# Mutating a minibinder against a DUF5659 domain

The target was a DUF5659 domain-containing protein from Candidatus Roizmanbacteria, and the binder was a miniprotein of 67 residues. All structures and binding effects described here were computed, and none was measured.

Target sequence: MENTYRTKDLASAAMLIVKGHPMLQMEREAEICFFIFSSEQECERLSDQFFFGEVLVNARDYYEAMNRLKNKIFSYISYGKSHENTHIKQ

Starting binder: SVIVPAPRLARIMIEFFEEEFGPEEAAEFPNGFRDTEETVRALDRLFDALGPDGPDRFVRFVARELQ

This is the structural model for those sequences.
């Protein structure tokens, strides 16, 4: 039984954050970024309900969650680039 | 407060960026956000350009779209 939930869907990741599930980490596989959350069963349930339109979120909270998620992704990419791509200086 | 099903809201956010910045700028939002670097750079530019009024402008846009 697994403790973490993985998703590549940015829209549902932002929804999970609004519902109080902070992102633990990110993983990149074959140029796809995956977002990792704890509480596997609850996050899976919410994500299933999300695709059926059953998860309601406050619009302002969602905007702010997306901005926070963007900032975390940006930090992840910037840190990885400075350590993995030495010929790219940004 | 404006409360919306999350998939609808994600779509409205793309439409908001189209209205605010035009279709060329909004077209940098790839379906499924596959290239995280490219998507994040686009999001960063758009959120930065909206500034501190961004959340209020988005909420007003959402309310308008639901009427």
């Amino acid at each position: 039984m697994e403790n973490t939930y993985r998703t590549k869907d940015l829209a549902s990741a932002a929804m999970l954050i609004v519902k109080g599930h902070p992102m633990l980490q990110m993983e990149r596989e074959a140029e796809i970024c995956f977002f990792i959350f704890s509480s596997e069963q609850e996050c899976e349930r919410l994500s299933d309900q999300f695709f059926f339109g059953e998860v309601l979120v406050n619009a302002r909270d969602y905007y702010e969650a997306m901005n926070r998620l963007k900032n975390k992704i940006f930090s992840y990419i910037s840190y990885g680039k400075s350590h993995e791509n030495t010929h790219i200086k940004q | 407060s404006v409360i919306v099903p999350a998939p609808r809201l994600a779509r409205i956010m793309i439409e908001f960026f189209e209205e605010e910045f035009g279709p060329e700028e909004a077209a940098e939002f790839p379906n499924g956000f596959r290239d995280t670097e490219e998507t994040v750079r686009a999001l960063d530019r758009l959120f930065d350009a909206l500034g501190p009024d961004g959340p209020d402008r988005f909420v007003r846009f959402v309310a308008r779209e639901l009427q």

The binder's N-terminal strand lay alongside a target strand, with Val2, Val4 and the adjoining helical Ala6 making backbone hydrogen bonds to target Ala59, Val57 and Val55. Its first helix covered target Met15, Phe50 and Tyr62. Its third and fourth helices lay along the long target helix that carries Tyr63, Met66 and Phe74, and binder Glu37, Asp44 and Asp56 formed salt bridges with target Lys81, Lys70 and Arg60, respectively.

In each round, a script mutated the best design so far, called the incumbent, and the variant was compared with it. Mutations always refer to the binder.

## Round 1: Arg34Gly

Arg34Gly was predicted to be harmless but brought no gain, so the starting design stayed. The arginine sat in a loop without a steady partner on the target, and glycine only grazed target Leu10. Removing the side chain apparently took little from the interface.

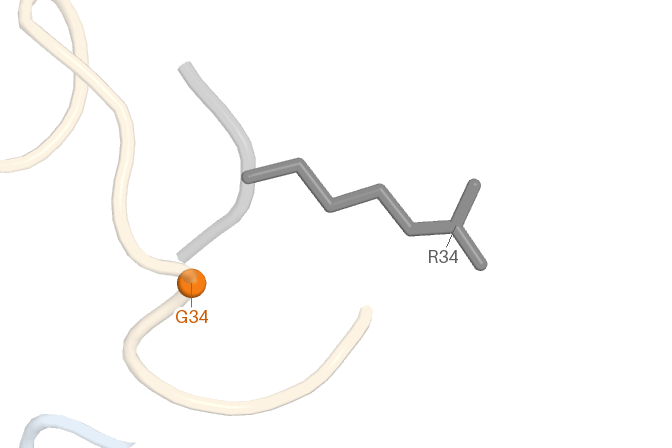
Arg34Gly with the old binder laid onto the new pose, the old side chain in gray and the new residue in orange; target residues, blue in close-ups, are too distant to appear. Only one of the repeated predictions is pictured each time, with dashes for its possible hydrogen bonds; the text goes by what most predictions agree on, which may be fewer bonds.

## Round 2: Pro5Tyr, Leu9Trp and Asp44Gln

Together, Pro5Tyr, Leu9Trp and Asp44Gln were predicted to be very harmful and were discarded. Tyr5 kept the proline's contact with target Leu56, while Gln44 gave up the salt bridge to target Lys70. In the first helix, Leu9 had rested on target Ala59 and Tyr62; tryptophan also reached target Phe50 and Val57, and binder Ala6 lost target Met15. The large ring may have crowded this corner, although the round isolated no cause.

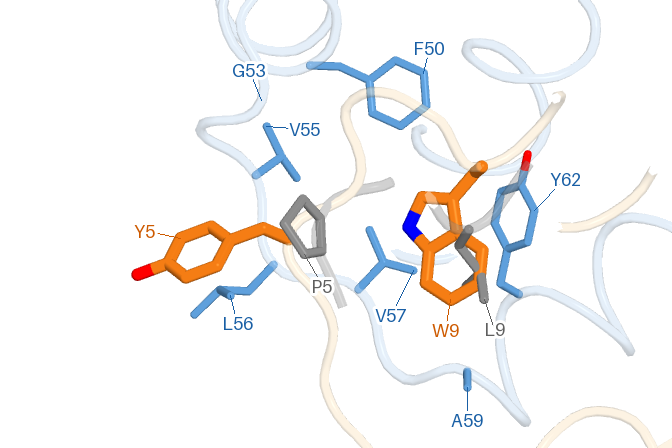
Leu9Trp and Pro5Tyr, with target Phe50, Leu56, Val57, Ala59 and Tyr62.

## Round 3: Leu9Phe, Arg34Glu and Asp56Glu

The variant with Leu9Phe, Arg34Glu and Asp56Glu was inferior by the score and was dropped. Phe9 reached target Phe50 and Val57, the pose shifted, and binder Val2 and Val4 lost their backbone hydrogen bonds to the target strand. Glu56 no longer formed a salt bridge with target Arg60, and Glu34 only brushed target Lys8. Bulk at position 9 was again a suspect, possibly prying the strands apart.

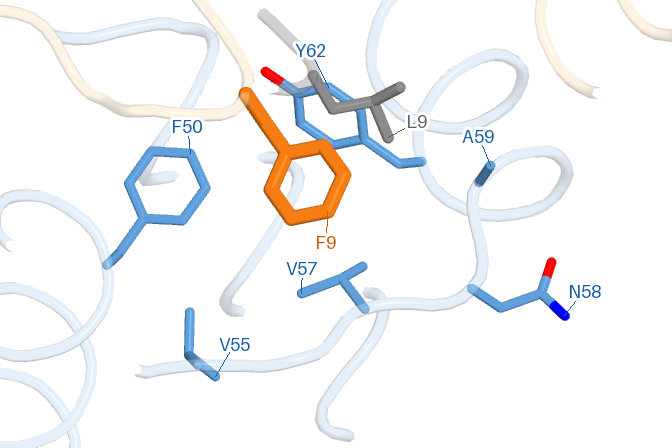
Leu9Phe, with target Phe50, Val57, Ala59 and Tyr62.

## Round 4: Leu9Ala

On its own, Leu9Ala was predicted to be helpful, and this variant became the incumbent. Alanine kept the contact with target Tyr62 and relinquished target Ala59, while binder Met13 now reached target Tyr62 too. Alanine suits a helix, and its methyl group probably fitted more easily beside the paired strands. That reading agreed with both aromatic substitutions tried here.

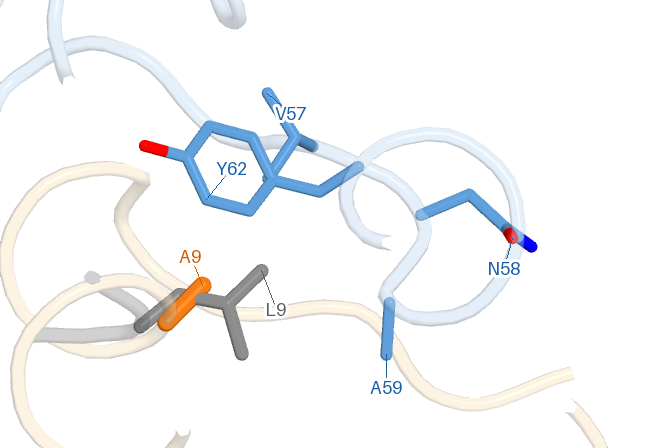
Leu9Ala, with target Val57, Asn58, Ala59 and Tyr62.

## Round 5: Pro55Glu

Pro55Glu made no appreciable difference by the score and was not kept. Like the proline in the fourth helix, glutamate packed against target Arg60 and Tyr63. It added a salt bridge to that arginine but also came close to the negative charge of target Glu64, so attraction and repulsion may have cancelled.

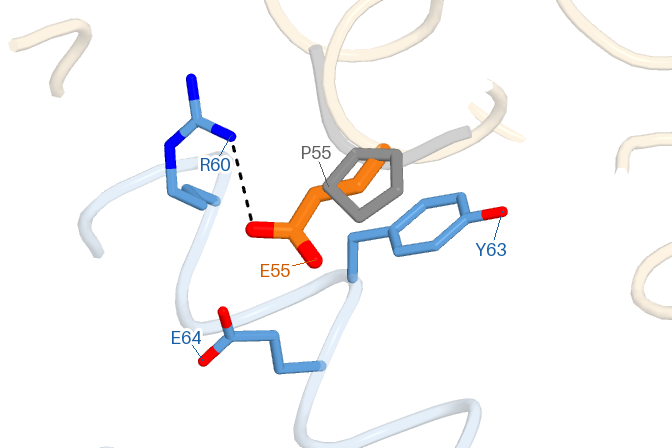
Pro55Glu, with target Arg60, Tyr63 and Glu64.

## Round 6: Leu50Tyr, Asp56Trp and Phe58Pro

Combining Leu50Tyr, Asp56Trp and Phe58Pro gave a variant far inferior by the score, and the incumbent stood. The complex could not be modelled reliably, leaving no new contacts to interpret. Previously, Leu50 and Phe58 had both packed against target Tyr63, and Asp56 had paired with target Arg60. Proline, which lacks a backbone NH, may also have disrupted the fourth helix.

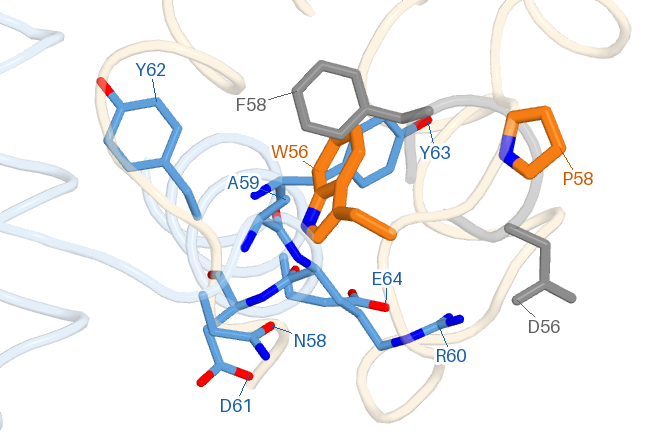
Asp56Trp and Phe58Pro, with the variant laid onto the earlier pose beside target Ala59, Arg60 and Tyr63.

## Round 7: Pro5Ala, Asp35Ser and Phe47Leu

Pro5Ala, Asp35Ser and Phe47Leu were predicted to be harmless as a set, and the incumbent was retained. Ala5 and Ser35 met the target only lightly, where their predecessors had packed on target Leu56 and Phe35. In the third helix, Leu47 held target Tyr63 and Asn67 but fell short of target Met66 and Lys70. Binder Leu43 gained contact with that methionine, perhaps compensating for the smaller neighbor.

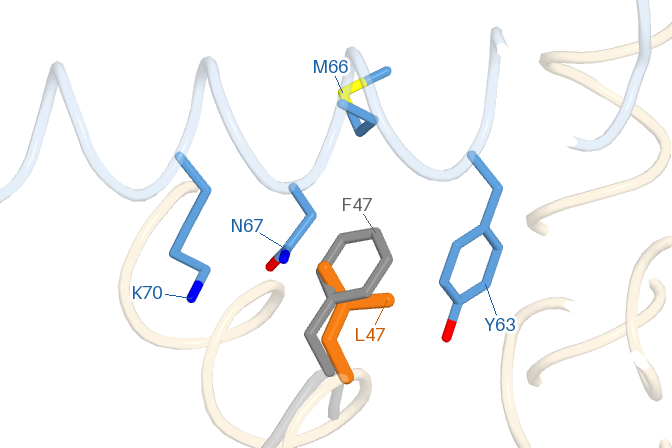
Phe47Leu, with target Tyr63, Met66, Asn67 and Lys70.

## Round 8: Val4Ile, Asp35Gly and Pro55His

With Val4Ile, Asp35Gly and Pro55His, the design was about level by the score, and none was adopted. Ile4 preserved the backbone hydrogen bond to target Val57. In the loop, Gly35 exchanged packing on target Phe35 for backbone hydrogen bonds with target Lys8 and Cys33, while His55 added a hydrogen bond to target Arg60. Such bonds replace bonds to water, which may explain the lack of net gain.

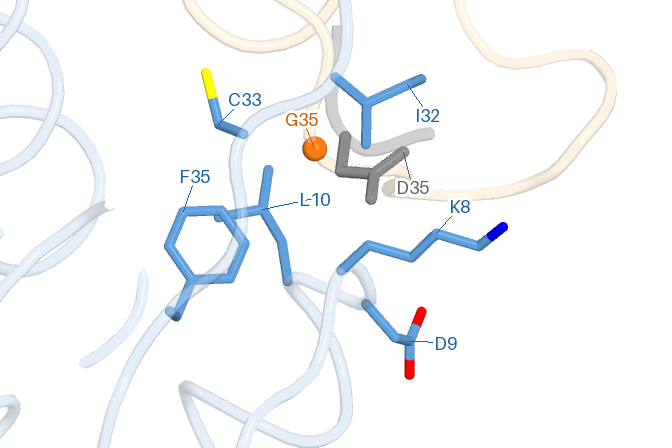
Asp35Gly, with target Lys8, Cys33 and Phe35.

## Round 9: Ala6Met, Glu37Asp and Asp44Gln

The trio Ala6Met, Glu37Asp and Asp44Gln was predicted to be neutral and was set aside. Met6 extended alanine's hydrophobic contacts to target Ala11 and Tyr62. The shorter Asp37 kept a salt bridge with target Arg28 but lost target Lys81 and Ile77, and Gln44 lost the bridge to target Lys70. Either those bridges contributed little or the extra packing offset their loss.

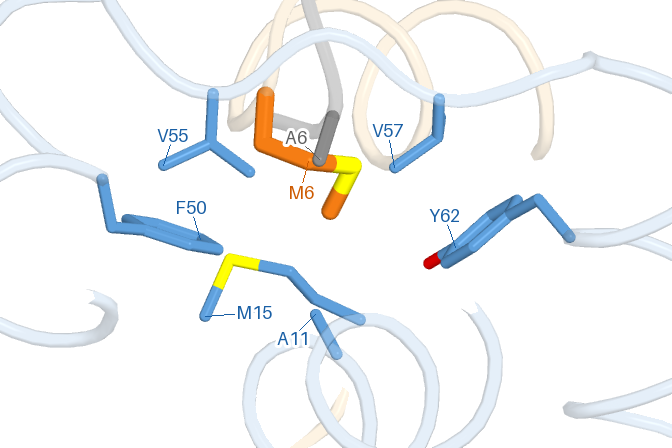
Ala6Met, with target Ala11, Met15, Phe50, Val57 and Tyr62.

## Round 10: Val40Ile

Val40Ile was neither superior nor inferior by the score, so valine remained. Both residues packed from the third helix onto target Ile73 and Phe74, and isoleucine also reached target Leu10. This hydrophobic patch evidently had room for another carbon without rewarding it.

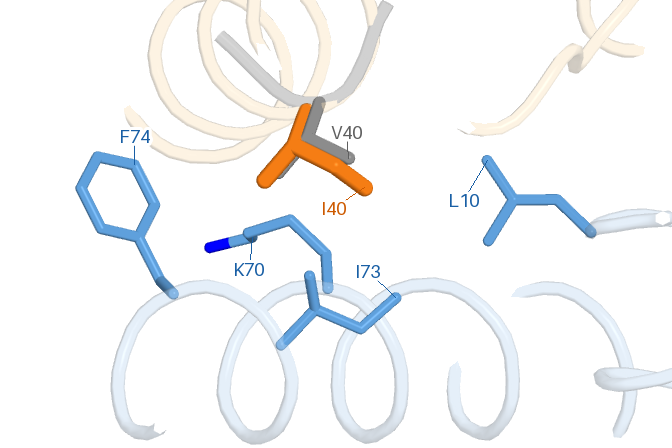
Val40Ile, with target Leu10, Ile73 and Phe74.

## Round 11: Phe58Val

Phe58Val was predicted to be strongly harmful and was rejected. The phenylalanine had spanned target Ala59 and Tyr63 from the fourth helix, whereas valine reached only the tyrosine. The smaller, branched side chain probably left a gap, and it may have supported the binder's own helix less well.

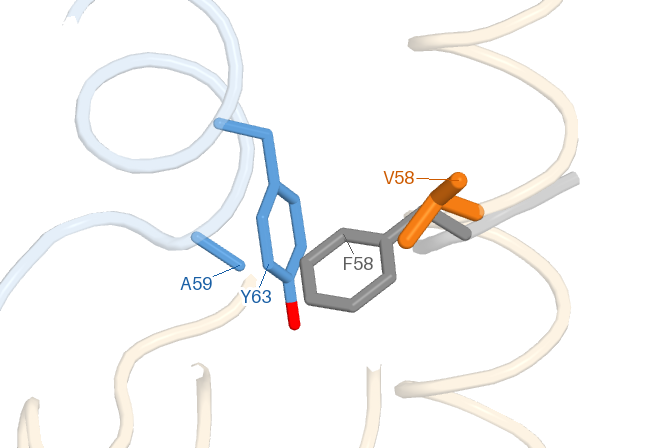
Phe58Val, with target Ala59 and Tyr63.

## Round 12: Pro5Ser, Ala6Val and Pro7Arg

Pro5Ser, Ala6Val and Pro7Arg were jointly predicted to be harmless, without displacing the incumbent. Ser5 traded packing on target Leu56 for a hydrogen bond to target Glu54. Val6 added packing on target Ala11 and Val55, and Arg7 bonded to the backbone of target Phe50 and Phe51 instead of packing as proline had. The junction of strand and helix seemed accommodating, with the backbone bond to target Val55 intact.

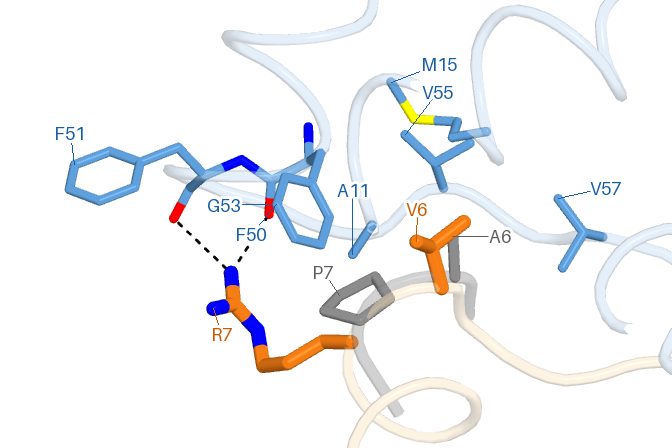
Ala6Val and Pro7Arg, with target Ala11, Met15, Phe50, Phe51 and Val55.

## Round 13: Ile3Gly, Pro7Phe and Phe58Leu

Introducing Ile3Gly, Pro7Phe and Phe58Leu left the design far inferior by the score, and all were discarded. Ile3 had lain across target Leu56, Val57 and Asn58, a stretch that glycine scarcely reached; glycine also tends to destabilize strands. Phe7 kept proline's partners, but Leu58 lost target Ala59, as valine had. Either reduction in size could have been responsible.

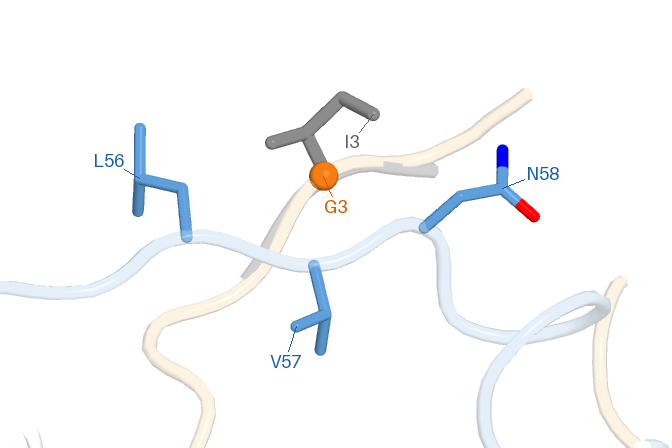
Ile3Gly, with target Leu56, Val57 and Asn58.

## Round 14: Ile3Val, Phe47Leu and Val59Lys

The combination of Ile3Val, Phe47Leu and Val59Lys was predicted to be very harmful and went no further. Val3 kept only target Leu56, and Leu47 again lost target Met66 and Lys70. Lys59 left target Ala59 and lay against the likewise positive target Arg60. Because Leu47 had been tolerated in round 7, suspicion fell mainly on positions 3 and 59, both of which had covered the target strand or the helix just after it.

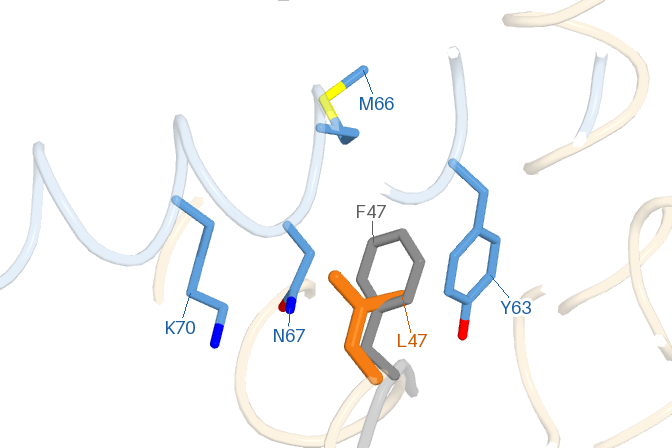
Phe47Leu, with target Tyr63, Met66, Asn67 and Lys70.

## Round 15: Glu37Arg

By the score, Glu37Arg roughly matched the incumbent, which stayed in place. The mutation replaced salt bridges to target Arg28 and Lys81 with like charges in proximity, while retaining packing on target Ile77. Those bridges therefore seemed to matter little, perhaps because flexible side chains at the rim of an interface are screened by water.

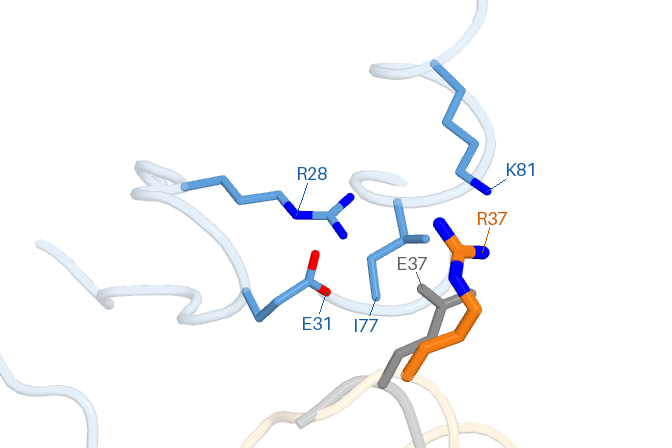
Glu37Arg, with target Arg28, Ile77 and Lys81.

## Round 16: Gly54Phe

Gly54Phe proved far inferior by the score, and glycine was kept. In the fourth helix, glycine had made only glancing contact with target Tyr63. Phenylalanine packed against that tyrosine, but binder Leu50 lost its hold on it. The ring may have displaced better packing or strained a backbone suited to glycine.

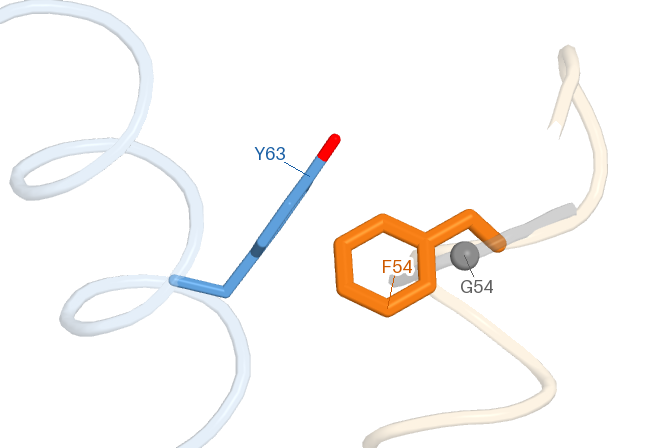
Gly54Phe, with target Tyr63.

## Round 17: Arg34Ser

Arg34Ser was predicted to be harmless, with no benefit to carry forward. Serine just skimmed target Lys8 and Leu10, where arginine had had no lasting contact. As with glycine, this loop position appeared to contribute little to recognition.

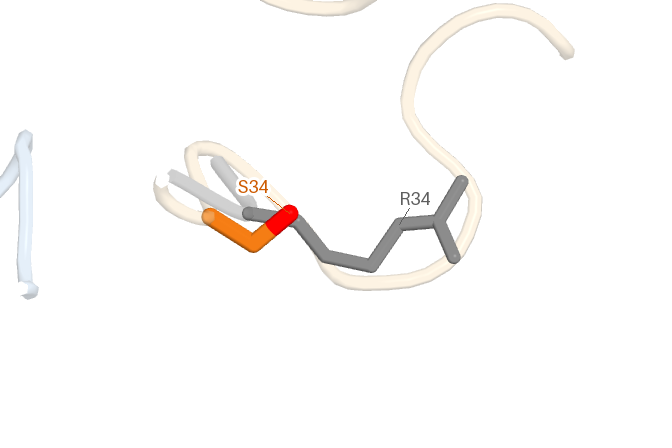
Arg34Ser, with no target residue near enough to be drawn.

## Round 18: Met13Leu, Glu38Ala and Phe47Tyr

The variant carrying Met13Leu, Glu38Ala and Phe47Tyr was superior by the score and replaced the incumbent. Leu13 kept target Tyr63 and Met66 while releasing target Tyr62, and position 38 had no steady target contact before or after. Tyr47 preserved the ring's packing on target Tyr63, Met66 and Asn67 and added a hydrogen bond to the backbone of target Tyr63. Binder Thr39 also gained target Leu10. A hydroxyl held in place by a packed ring was a plausible source of the gain, but no mutation was tested separately.

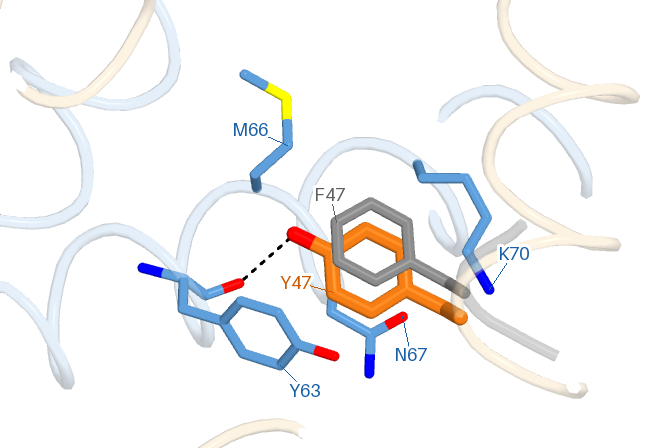
Phe47Tyr, with target Tyr63, Met66, Asn67 and Lys70.

## The final design and the target's preferences

The best design combined Leu9Ala with Met13Leu, Glu38Ala and Phe47Tyr. It was far superior to the start by the score, and its interface was predicted with confidence.

Final binder: SVIVPAPRAARILIEFFEEEFGPEEAAEFPNGFRDTEATVRALDRLYDALGPDGPDRFVRFVARELQ

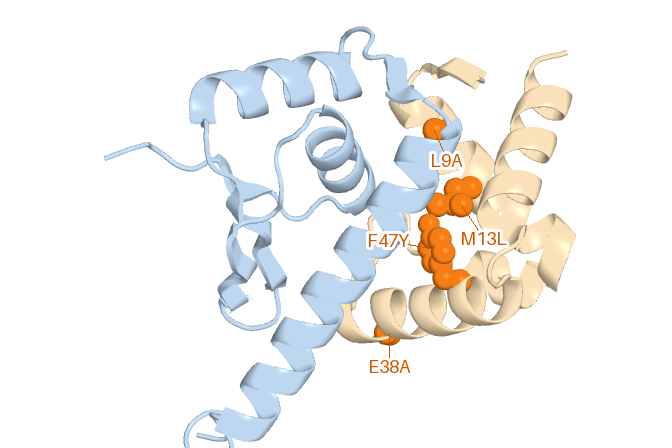
The final complex, with the target pale blue, the binder pale orange and the side chains that differ from the start as orange spheres.

The predictions favored a binder strand paired with target Val55 to Ala59, bearing a substantial hydrophobic side chain such as Ile3, and a small residue at binder position 9 against target Tyr62. Around target Ala59 and Tyr63, they favored keeping binder Phe58, Leu50 and Val59, with glycine at 54. Binder Leu13 and Tyr47 covered target Tyr63 and Met66 in the best design, though their individual contributions remained unresolved. Valine or isoleucine at binder position 40 suited target Ile73 and Phe74.

Binder positions 34, 35, 37 and 55 tolerated varied chemistry, and extra polar contacts there brought no predicted advantage. The clearest things to avoid were shrinking binder Phe58 and placing a ring at position 54. Less certainly, because the mutations came in groups, the predictions disfavored aromatic bulk at binder position 9, a smaller residue at 3 and lysine at 59.